The target is a Cupin domain-containing protein from Bacteroidota: MKNFIKGISLVLALSSLVMKAQDKENKENKENKNLSIKVNKEESKDYIPAVRLLNNPDGSCTFEKGKIPTLKHLNTTTFWMSNKTEDWEKNAHPAPRRQYVITLKGNIRFKVTDGSTFIIKPGTVLLAEDLKGKGHSWDMVRSKSWERLYIPIAENADDFFVSDKDSE

The starting binder was a nanobody, numbered sequentially along its chain: QVQLVESGGGLVQAGGSLRLSCAASGSISSIDVMGWYRQAPGKQRELVAAIFKGGYIRYADSVKGRFTLSRDNAKNTVYLQMNSLKPEDTAVYYCNVDILGPYWGQGTQVTVSS

Folding the sequences together gives this model.
């Protein structure tokens, strides 16, 4: 609490000033809290969930959870769709190029070097950029097929991926 | 448009060697993956070996130590040296390259007699 001016009249005047300052501070804190909540709510509406496969400095494969902003224009050269898979793809391999993989149908469990996993299914976008080392593996979980779209990203182009770690 | 020219298949006795080659030509921006698959009668096509742009090479377990994959980037050519061939290696061998998606060769027959 703010210090009061000595003397009774000064104490009453300072008490009124302190109460006004406290009321202003409380109002500002409430407005800041409400603005923060509003901003977080709008950010989640403006993003699509994503996971990025990437290399650690030692070349091992890891992943980061994150998101991609909506309405960003991604530049690509060409894209294609596939519903074909080869059994060897389920064993560890690096990404052939930096690309988005958009799952249309399937439930795919990816595994990285330390054995940790994540699920890719419709509604979550994969950014593959583990271009080095042994890479990742994957397996189908209660699905018979994987239908997906491959969208290459030019080596120097922005992918717009926002890591959940960077949202702190 | 990408064209693949395969060579080096044929008939060989068990224990022998063959060298397959595949040259890519045409509108080639960057080759991200090069390699070989094979398909024996009545079986699914399987990877034999692939080399990724970053230098990682994936071999099928059944060919490790016997087959060697290499590439010549200046010629856009991939080679498969197949040593200590077994009758189980008998198959049609397909060149595969990834240049913003897969391209396949027409296949070359490898037959290993006992």
């Amino acid at each position: 609490m703010k210090n009061f001016i000595k003397g009774i009249s000064l104490v009453l005047a300072l008490s009124s000033l302190v109460m006004k300052a406290q009321d202003k501070e409380n109002k500002e804190n409430k407005e800041n809290k409400n603005l923060s909540i509003k901003v977080n709510k709008e950010e989640s509406k403006d993003y699509i969930p994503a996971v990025r496969l990437l290399n650690n400095p030692d070349g091992s494969c890891t992943f980061e959870k994150g998101k991609i902003p909506t309405l960003k224009h991604l530049n690509t050269t060409t894209f294609w769709m596939s519903n074909k898979t080869e059994d060897w793809e389920k064993n560890a391999h690096p990404a052939p190029r930096r690309q988005y993989v958009i799952t249309l149908k399937g439930n795919i469990r990816f595994k990285v070097t330390d054995g940790s996993t994540f699920i890719i299914k419709p509604g979550t976008v994969l950014l593959a950029e583990d271009l080095k080392g042994k890479g990742h593996s994957w397996d189908m979980v209660r699905s018979k097929s994987w239908e997906r779209l491959y969208i290459p990203i030019a080596e120097n182009a922005d992918d717009f991926f926002v890591s959940d770690k960077d949202s702190e | 448009q990408v064209q693949l020219v395969e060579s080096g298949g044929g008939l060989v006795q068990a224990g022998g060697s063959l060298r397959l080659s595949c040259a890519a030509s045409g509108s080639i921006s960057s080759i991200d993956v090069m390699g070989w698959y094979r398909q024996a009668p009545g079986k699914q096509r399987e990877l034999v070996a692939a080399i990724f742009k970053g230098g990682y090479i994936r071999y099928a377990d059944s060919v490790k130590g016997r087959f060697t994959l290499s590439r010549d980037n200046a010629k856009n050519t991939v080679y498969l040296q197949m040593n200590s061939l077994k009758p189980e290696d008998t198959a049609v061998y397909y060149c595969n390259v990834d240049i913003l998606g897969p391209y396949w060769g027409q296949g070359t027959q490898v037959t290993v007699s006992s």

All structures and binding outcomes described here were computed, not measured.

The first trial made the substitution Y56F in the binder's CDR2, where tyrosine lay against target P94, G133 and K134. Compared with the starting design, which served as the baseline, the variant was predicted to bind about equally well. Phenylalanine kept these contacts and added target H93, suggesting that the hydroxyl was dispensable. Y56 was retained.

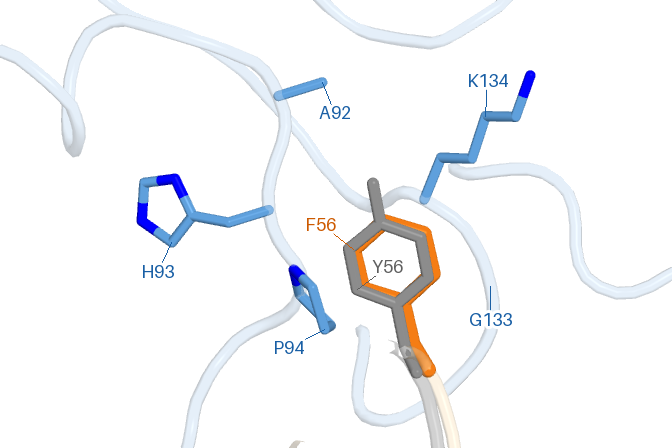
Y56F beside target H93, P94, G133 and K134, with the old side chain gray, the new one orange and target residues blue. The close-ups each come from a single predicted structure, whose polar contacts are dashed; the text follows the consensus of the predictions, so the two can differ.

The next trial combined F52L+L100N+G101S. Binder F52 rested on target P94, while in CDR3, L100 lay against target T78, W80 and P152, and G101 grazed W80 and R97. According to the model, the set probably lowered affinity sharply. No reliable pose emerged. Losing an aromatic ring and making a hydrophobic contact polar were both plausible causes.

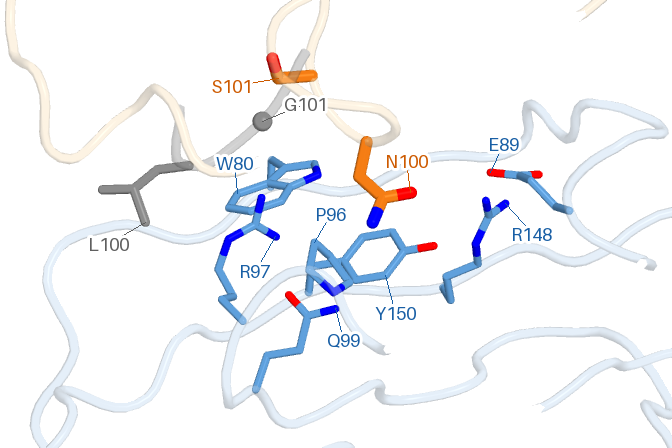
L100N+G101S laid onto the baseline pose, near target W80, P96 and R97.

In D32K+R58K+G101F, the CDR1 residue D32 had touched target P96 and formed a salt bridge with R97, binder R58 had met target N91, and G101 had made only glancing contacts. After these changes, the binder was expected to bind far more loosely, and it could not be placed with confidence. A lysine facing target R97 would turn attraction into repulsion, although that substitution was not tested alone.

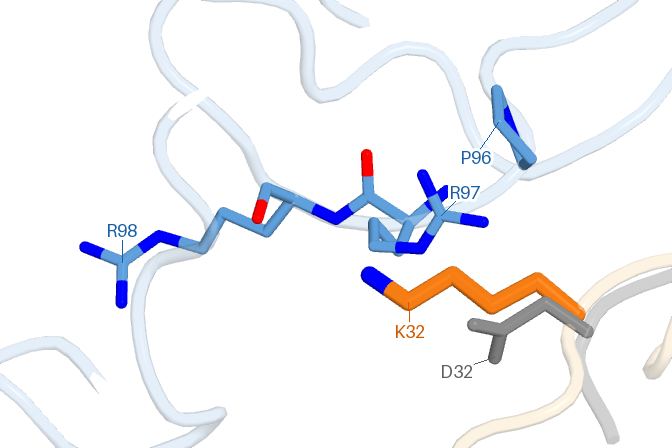
D32K laid onto the baseline pose, near target P96, R97 and R98.

V33F+D98E+P102V altered the binder's V33, which sat on target P96, its D98, a second salt-bridge partner of R97, and its P102, which brushed W80. The computed comparison with the baseline came out much worse. The pose was uncertain, so crowding by phenylalanine or a poor fit of the longer acid remained conjecture.

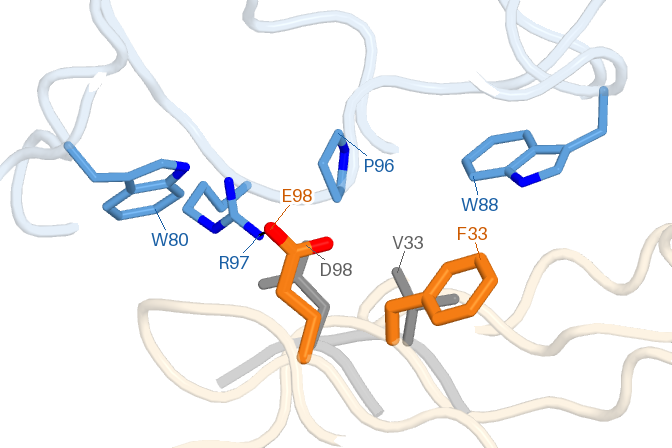
D98E+V33F with target W80, W88, P96 and R97.

Y56F+D98L+P102A revisited the binder's ring on target P94, its acid at R97 and its proline near W80. For this binder, the combination was predicted to hinder binding severely, and it yielded no dependable pose. Since Y56F alone had been neutral, suspicion fell on the CDR3 changes, particularly a leucine unable to pair with arginine.

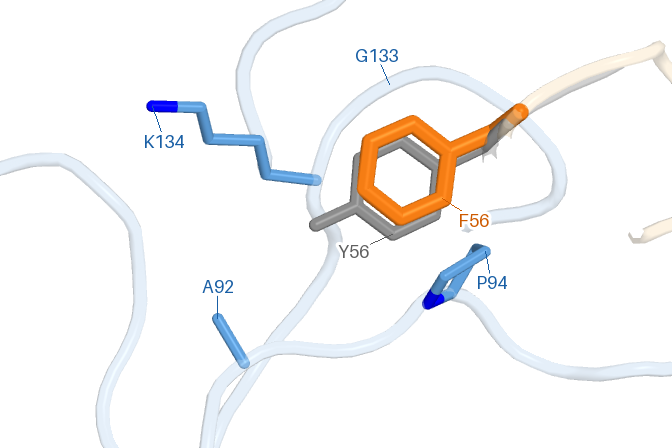
Y56F laid onto the baseline pose, near target A92, P94, G133 and K134.

K53R exchanged one basic residue for another at a CDR2 position with no persistent target contact. Predicted binding moved neither up nor down appreciably. Arginine found no steady partner either, which probably explained the indifference, and the starting design remained the baseline.

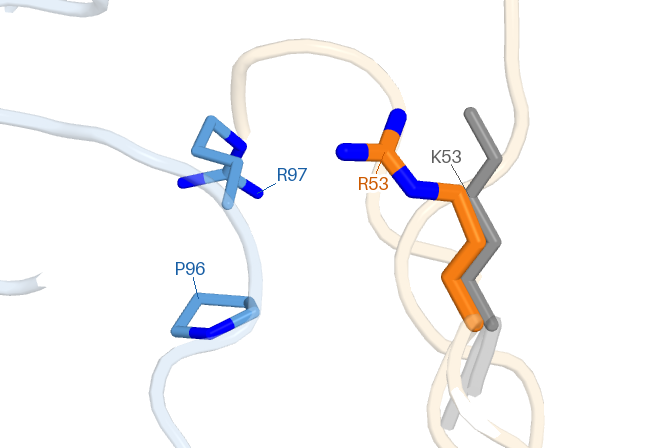
K53R with target P96 and R97.

G54S added a side chain to the neighbouring binder glycine, which only skimmed target L131. Set against the baseline, the variant ranked higher for predicted binding. Serine formed a hydrogen bond to the backbone of L131, and its small polar side chain apparently suited a spot where a main-chain group was within reach. This variant became the baseline.

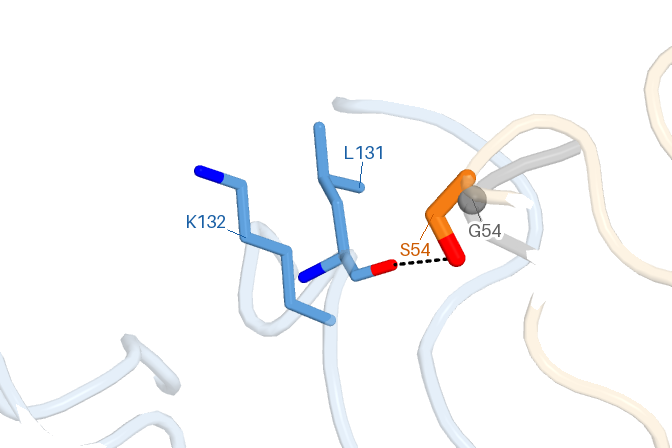
G54S beside target L131 and K132.

D32Q+Y56F+L100M changed the binder's acid at target R97, its ring on P94 and its leucine on T78, W80 and P152. The model indicated a probable large drop in affinity. Glutamine still touched P96 and R97 but made no salt bridge, and methionine left the leucine's site, merely grazing target E86. In the binder framework, Y37 lost its packing on target W88 and R45 its salt bridge to E86, though binder R58 and I99 now met W88. The loss of two anchors together may have shifted the interface.

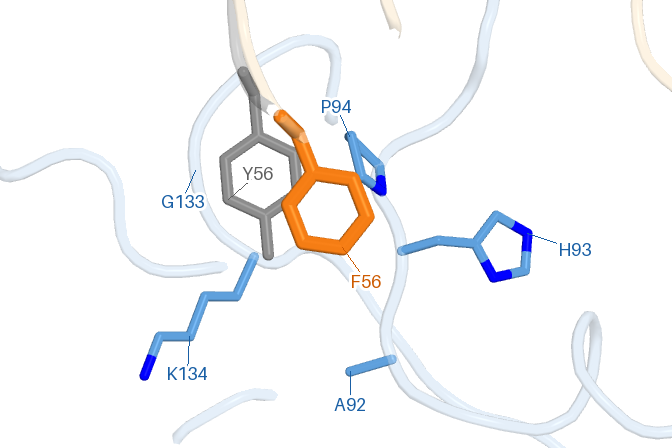
Y56F with target A92, H93, P94, G133 and K134.

S30R+R58Y+I99S replaced two binder residues without steady contacts, S30 and I99, along with R58, which in this baseline hydrogen-bonded to the backbone of target A92. The resulting binder was expected to bind much as before. Y58 packed against target W88 and hydrogen-bonded to N91, and binder S54 gained contact with target K132. However, R30 lay near the like charge of target R97, and S99 touched nothing consistently. Gains and costs may have cancelled, and the baseline stood.

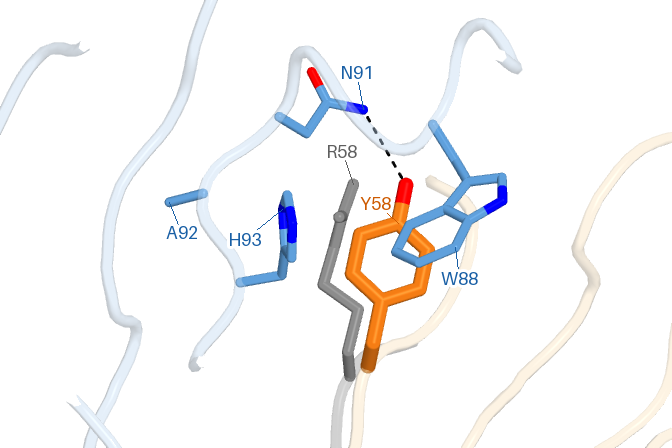
R58Y with target W88, N91, A92 and H93.

G101A added a methyl group to the CDR3 glycine that lightly touched target W80 and R97. The calculation placed it below the baseline. Alanine only brushed W80, so it may have restricted the loop without gaining useful packing, but the contacts gave no clear explanation.

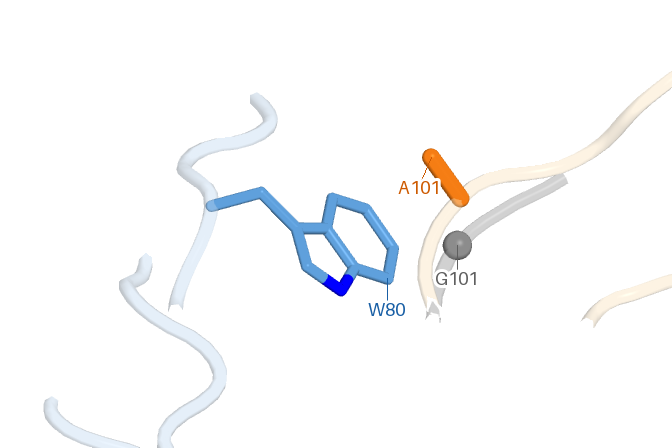
G101A beside target W80.

S30R+Y56F+R58Y acted on the binder's unengaged S30, its Y56 on target P94, G133 and K134, and its R58 at the A92 backbone. Together, the substitutions were predicted to help binding. R30 now formed a salt bridge with target E155, F56 lay against H93, P94 and K134, and Y58 packed on W88 and N91. Binder Y37 gained a hydrogen bond to target E86 but stopped packing on W88, and R45 lost its bridge to E86.

The new charge pair and aromatic packing probably outweighed those losses. This set differed from the earlier S30R+R58Y+I99S only in carrying F56 and keeping I99, which suggested that the benefit depended on context. It became the baseline.

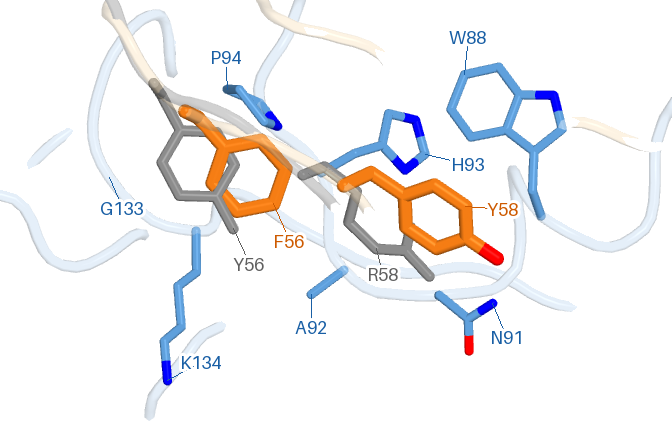
Y56F+R58Y with target W88, N91, H93, P94 and K134.

R30N+Y58T+L100I altered the binder's contacts with target E155, with W88 and N91, and with T78, W80 and P152, respectively. Predicted binding fell steeply. N30 had no steady partner, T58 scarcely reached W88, and I100 kept only P152. Each site had thinned, and isoleucine's poorer coverage suggested that shape mattered at position 100 as well as hydrophobicity.

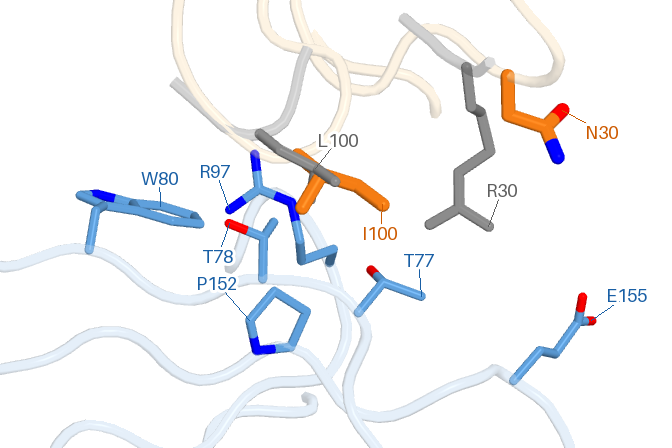
L100I+R30N with target T78, W80, P152 and E155.

D32A+F52T+Y58I removed a binder acid paired with target R97 and two rings, F52, by now against target W88, P94 and P96, and Y58, against W88 and N91. Relative to the baseline, the variant ranked far lower in predicted binding. Its pose was unresolved. The smaller side chains presumably could replace neither the charge nor the broad aromatic surfaces.

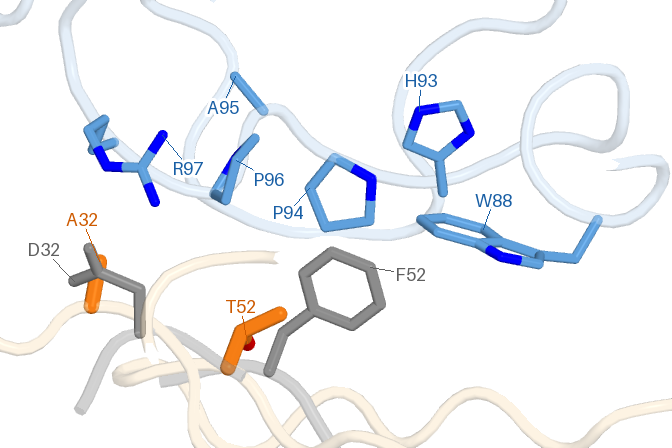
F52T+D32A with target W88, P94, P96 and R97.

F52Y+F56Y+D98L added hydroxyls to the two binder rings on target P94 and replaced the CDR3 acid that paired with R97. In the model, affinity probably declined greatly. Y52 kept P94 and P96 but lost W88, Y56 hydrogen-bonded to the target A92 backbone, and L98 packed on P96 with no salt bridge. Binder R30 also lost its bridge to E155. The added hydrogen bond seemingly could not offset the missing charge pairs.

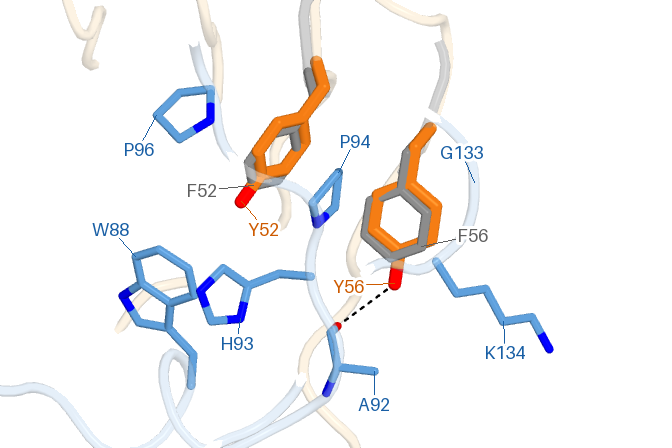
F56Y+F52Y with target W88, A92, P94 and P96.

F56I+D98S+L100V shrank the binder's ring on target H93, P94 and K134, its acid at R97 and its leucine on T78, W80 and P152. Afterwards, the binder was expected to hold much more loosely. No trustworthy pose was found, and with three contact sites changed at once, the loss could not be assigned to any one.

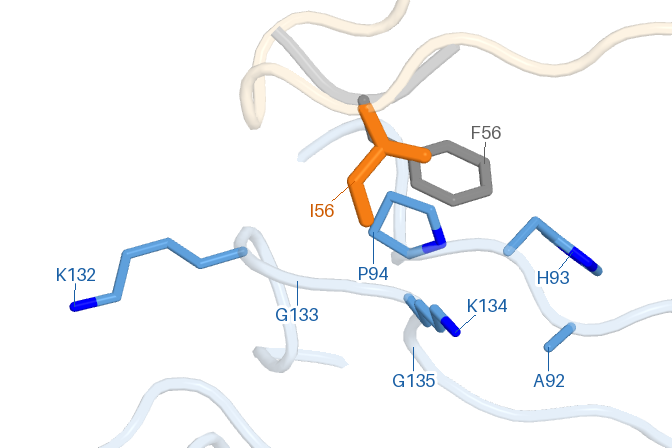
F56I laid onto the baseline pose, near target H93, P94 and K134.

R30S+F56Y+L100P restored the binder's original residues at the contacts with target E155 and P94, and put proline in place of the leucine on T78, W80 and P152. The computed result was worse than the baseline. S30 made no lasting contact, Y56 bonded to the A92 backbone but packed only on P94, and P100 met W80, R97 and P152. Binder R45 regained its bridge to target E86 as Y37 lost its hydrogen bond there, and P102 settled on W80. These gains apparently did not repay the lost contacts with E155, H93, K134 and T78.

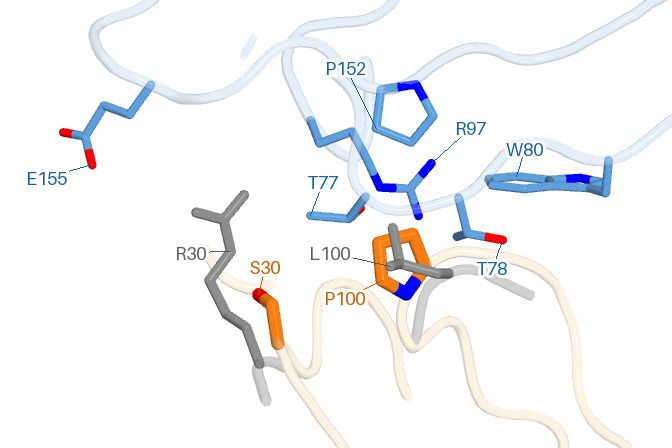
L100P+R30S with target T78, W80, R97, P152 and E155.

S54D placed an acid where the binder's serine hydrogen-bonded to the backbone of target L131. For this binder, the substitution was predicted to impair binding. Aspartate packed on target K132 without that bond, plausibly because a carboxylate cannot donate one as a hydroxyl can. Farther away, binder I99 gained target W88, but R30 lost E155 and L100 lost T78 and P152.

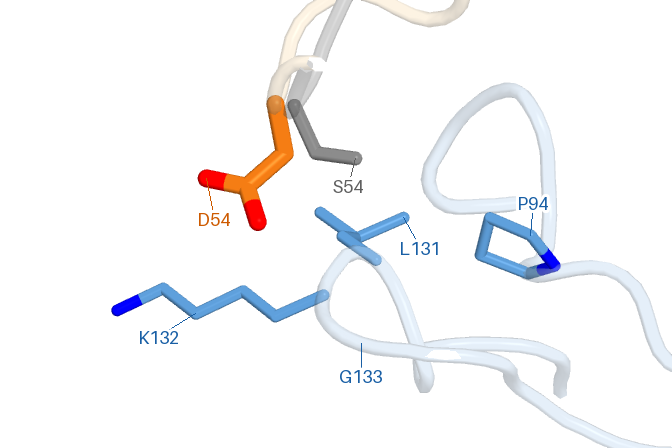
S54D with target P94, L131, K132 and G133.

K53R+G101F+P102F changed three marginal binder residues: K53 just reached target E155, G101 skirted W80 and R97, and P102 had no steady contact. Predicted binding moved upward. R53 formed a salt bridge with E155, F101 packed on T78 and F102 on W80. The rings probably extended the hydrophobic patch around binder L100, although no single substitution could be credited. K53R had been neutral in the starting design, and G101F had appeared in a much poorer combination, so their setting seemed to matter. All three were kept.

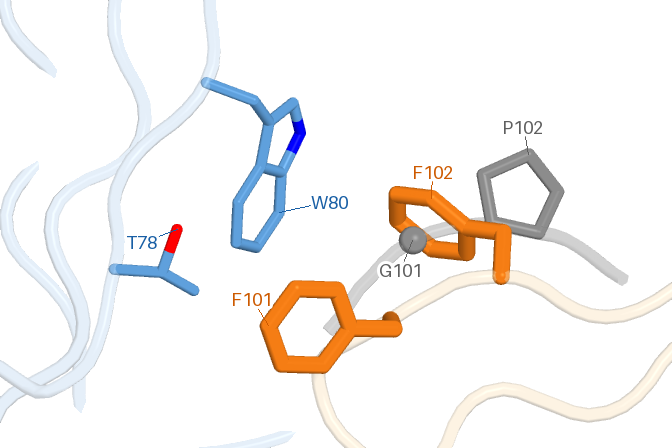
G101F+P102F beside target T78 and W80.

This variant was the best overall. It carried S30R+K53R+G54S+Y56F+R58Y+G101F+P102F, had a confidently modelled interface and was predicted to bind far better than the starting design: QVQLVESGGGLVQAGGSLRLSCAASGSISRIDVMGWYRQAPGKQRELVAAIFRSGFIYYADSVKGRFTLSRDNAKNTVYLQMNSLKPEDTAVYYCNVDILFFYWGQGTQVTVSS

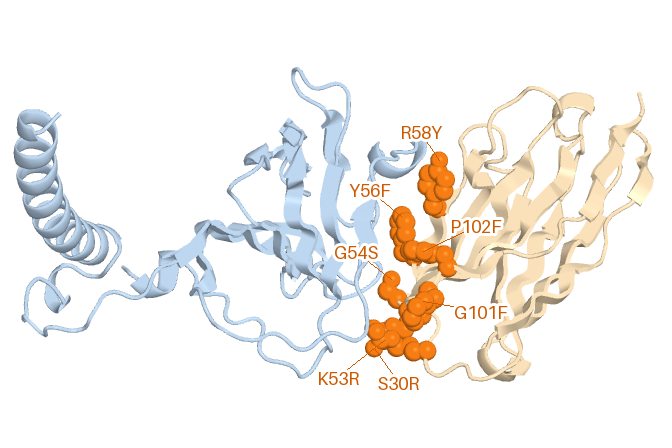
The final complex, with the target pale blue, the binder pale orange and side chains that differ from the start as orange spheres.

The predictions favored acids at binder positions 32 and 98 flanking target R97, and an arginine within reach of target E155, supplied finally by R53. They favored aromatic rings at 52 and 56 over the target's H93–P96 stretch, with V33 also on P96. Y58 and framework L47 covered target W88, and Y37 bonded to E86. In CDR3, the preferred arrangement was leucine at 100 against target T77, T78, R97 and P152, followed by phenylalanines on T78 and W80. Serine outranked glycine and aspartate at 54, although in the final model it packed on target K132 and its hydrogen bond to L131 was no longer evident.

The predictions disfavored D54, A101 and every combination that altered D32, D98, F52 or L100 or put a non-aromatic residue in place of F56 or Y58. Most of those warnings came from grouped substitutions, so they applied more firmly to the contact sites together than to any single residue.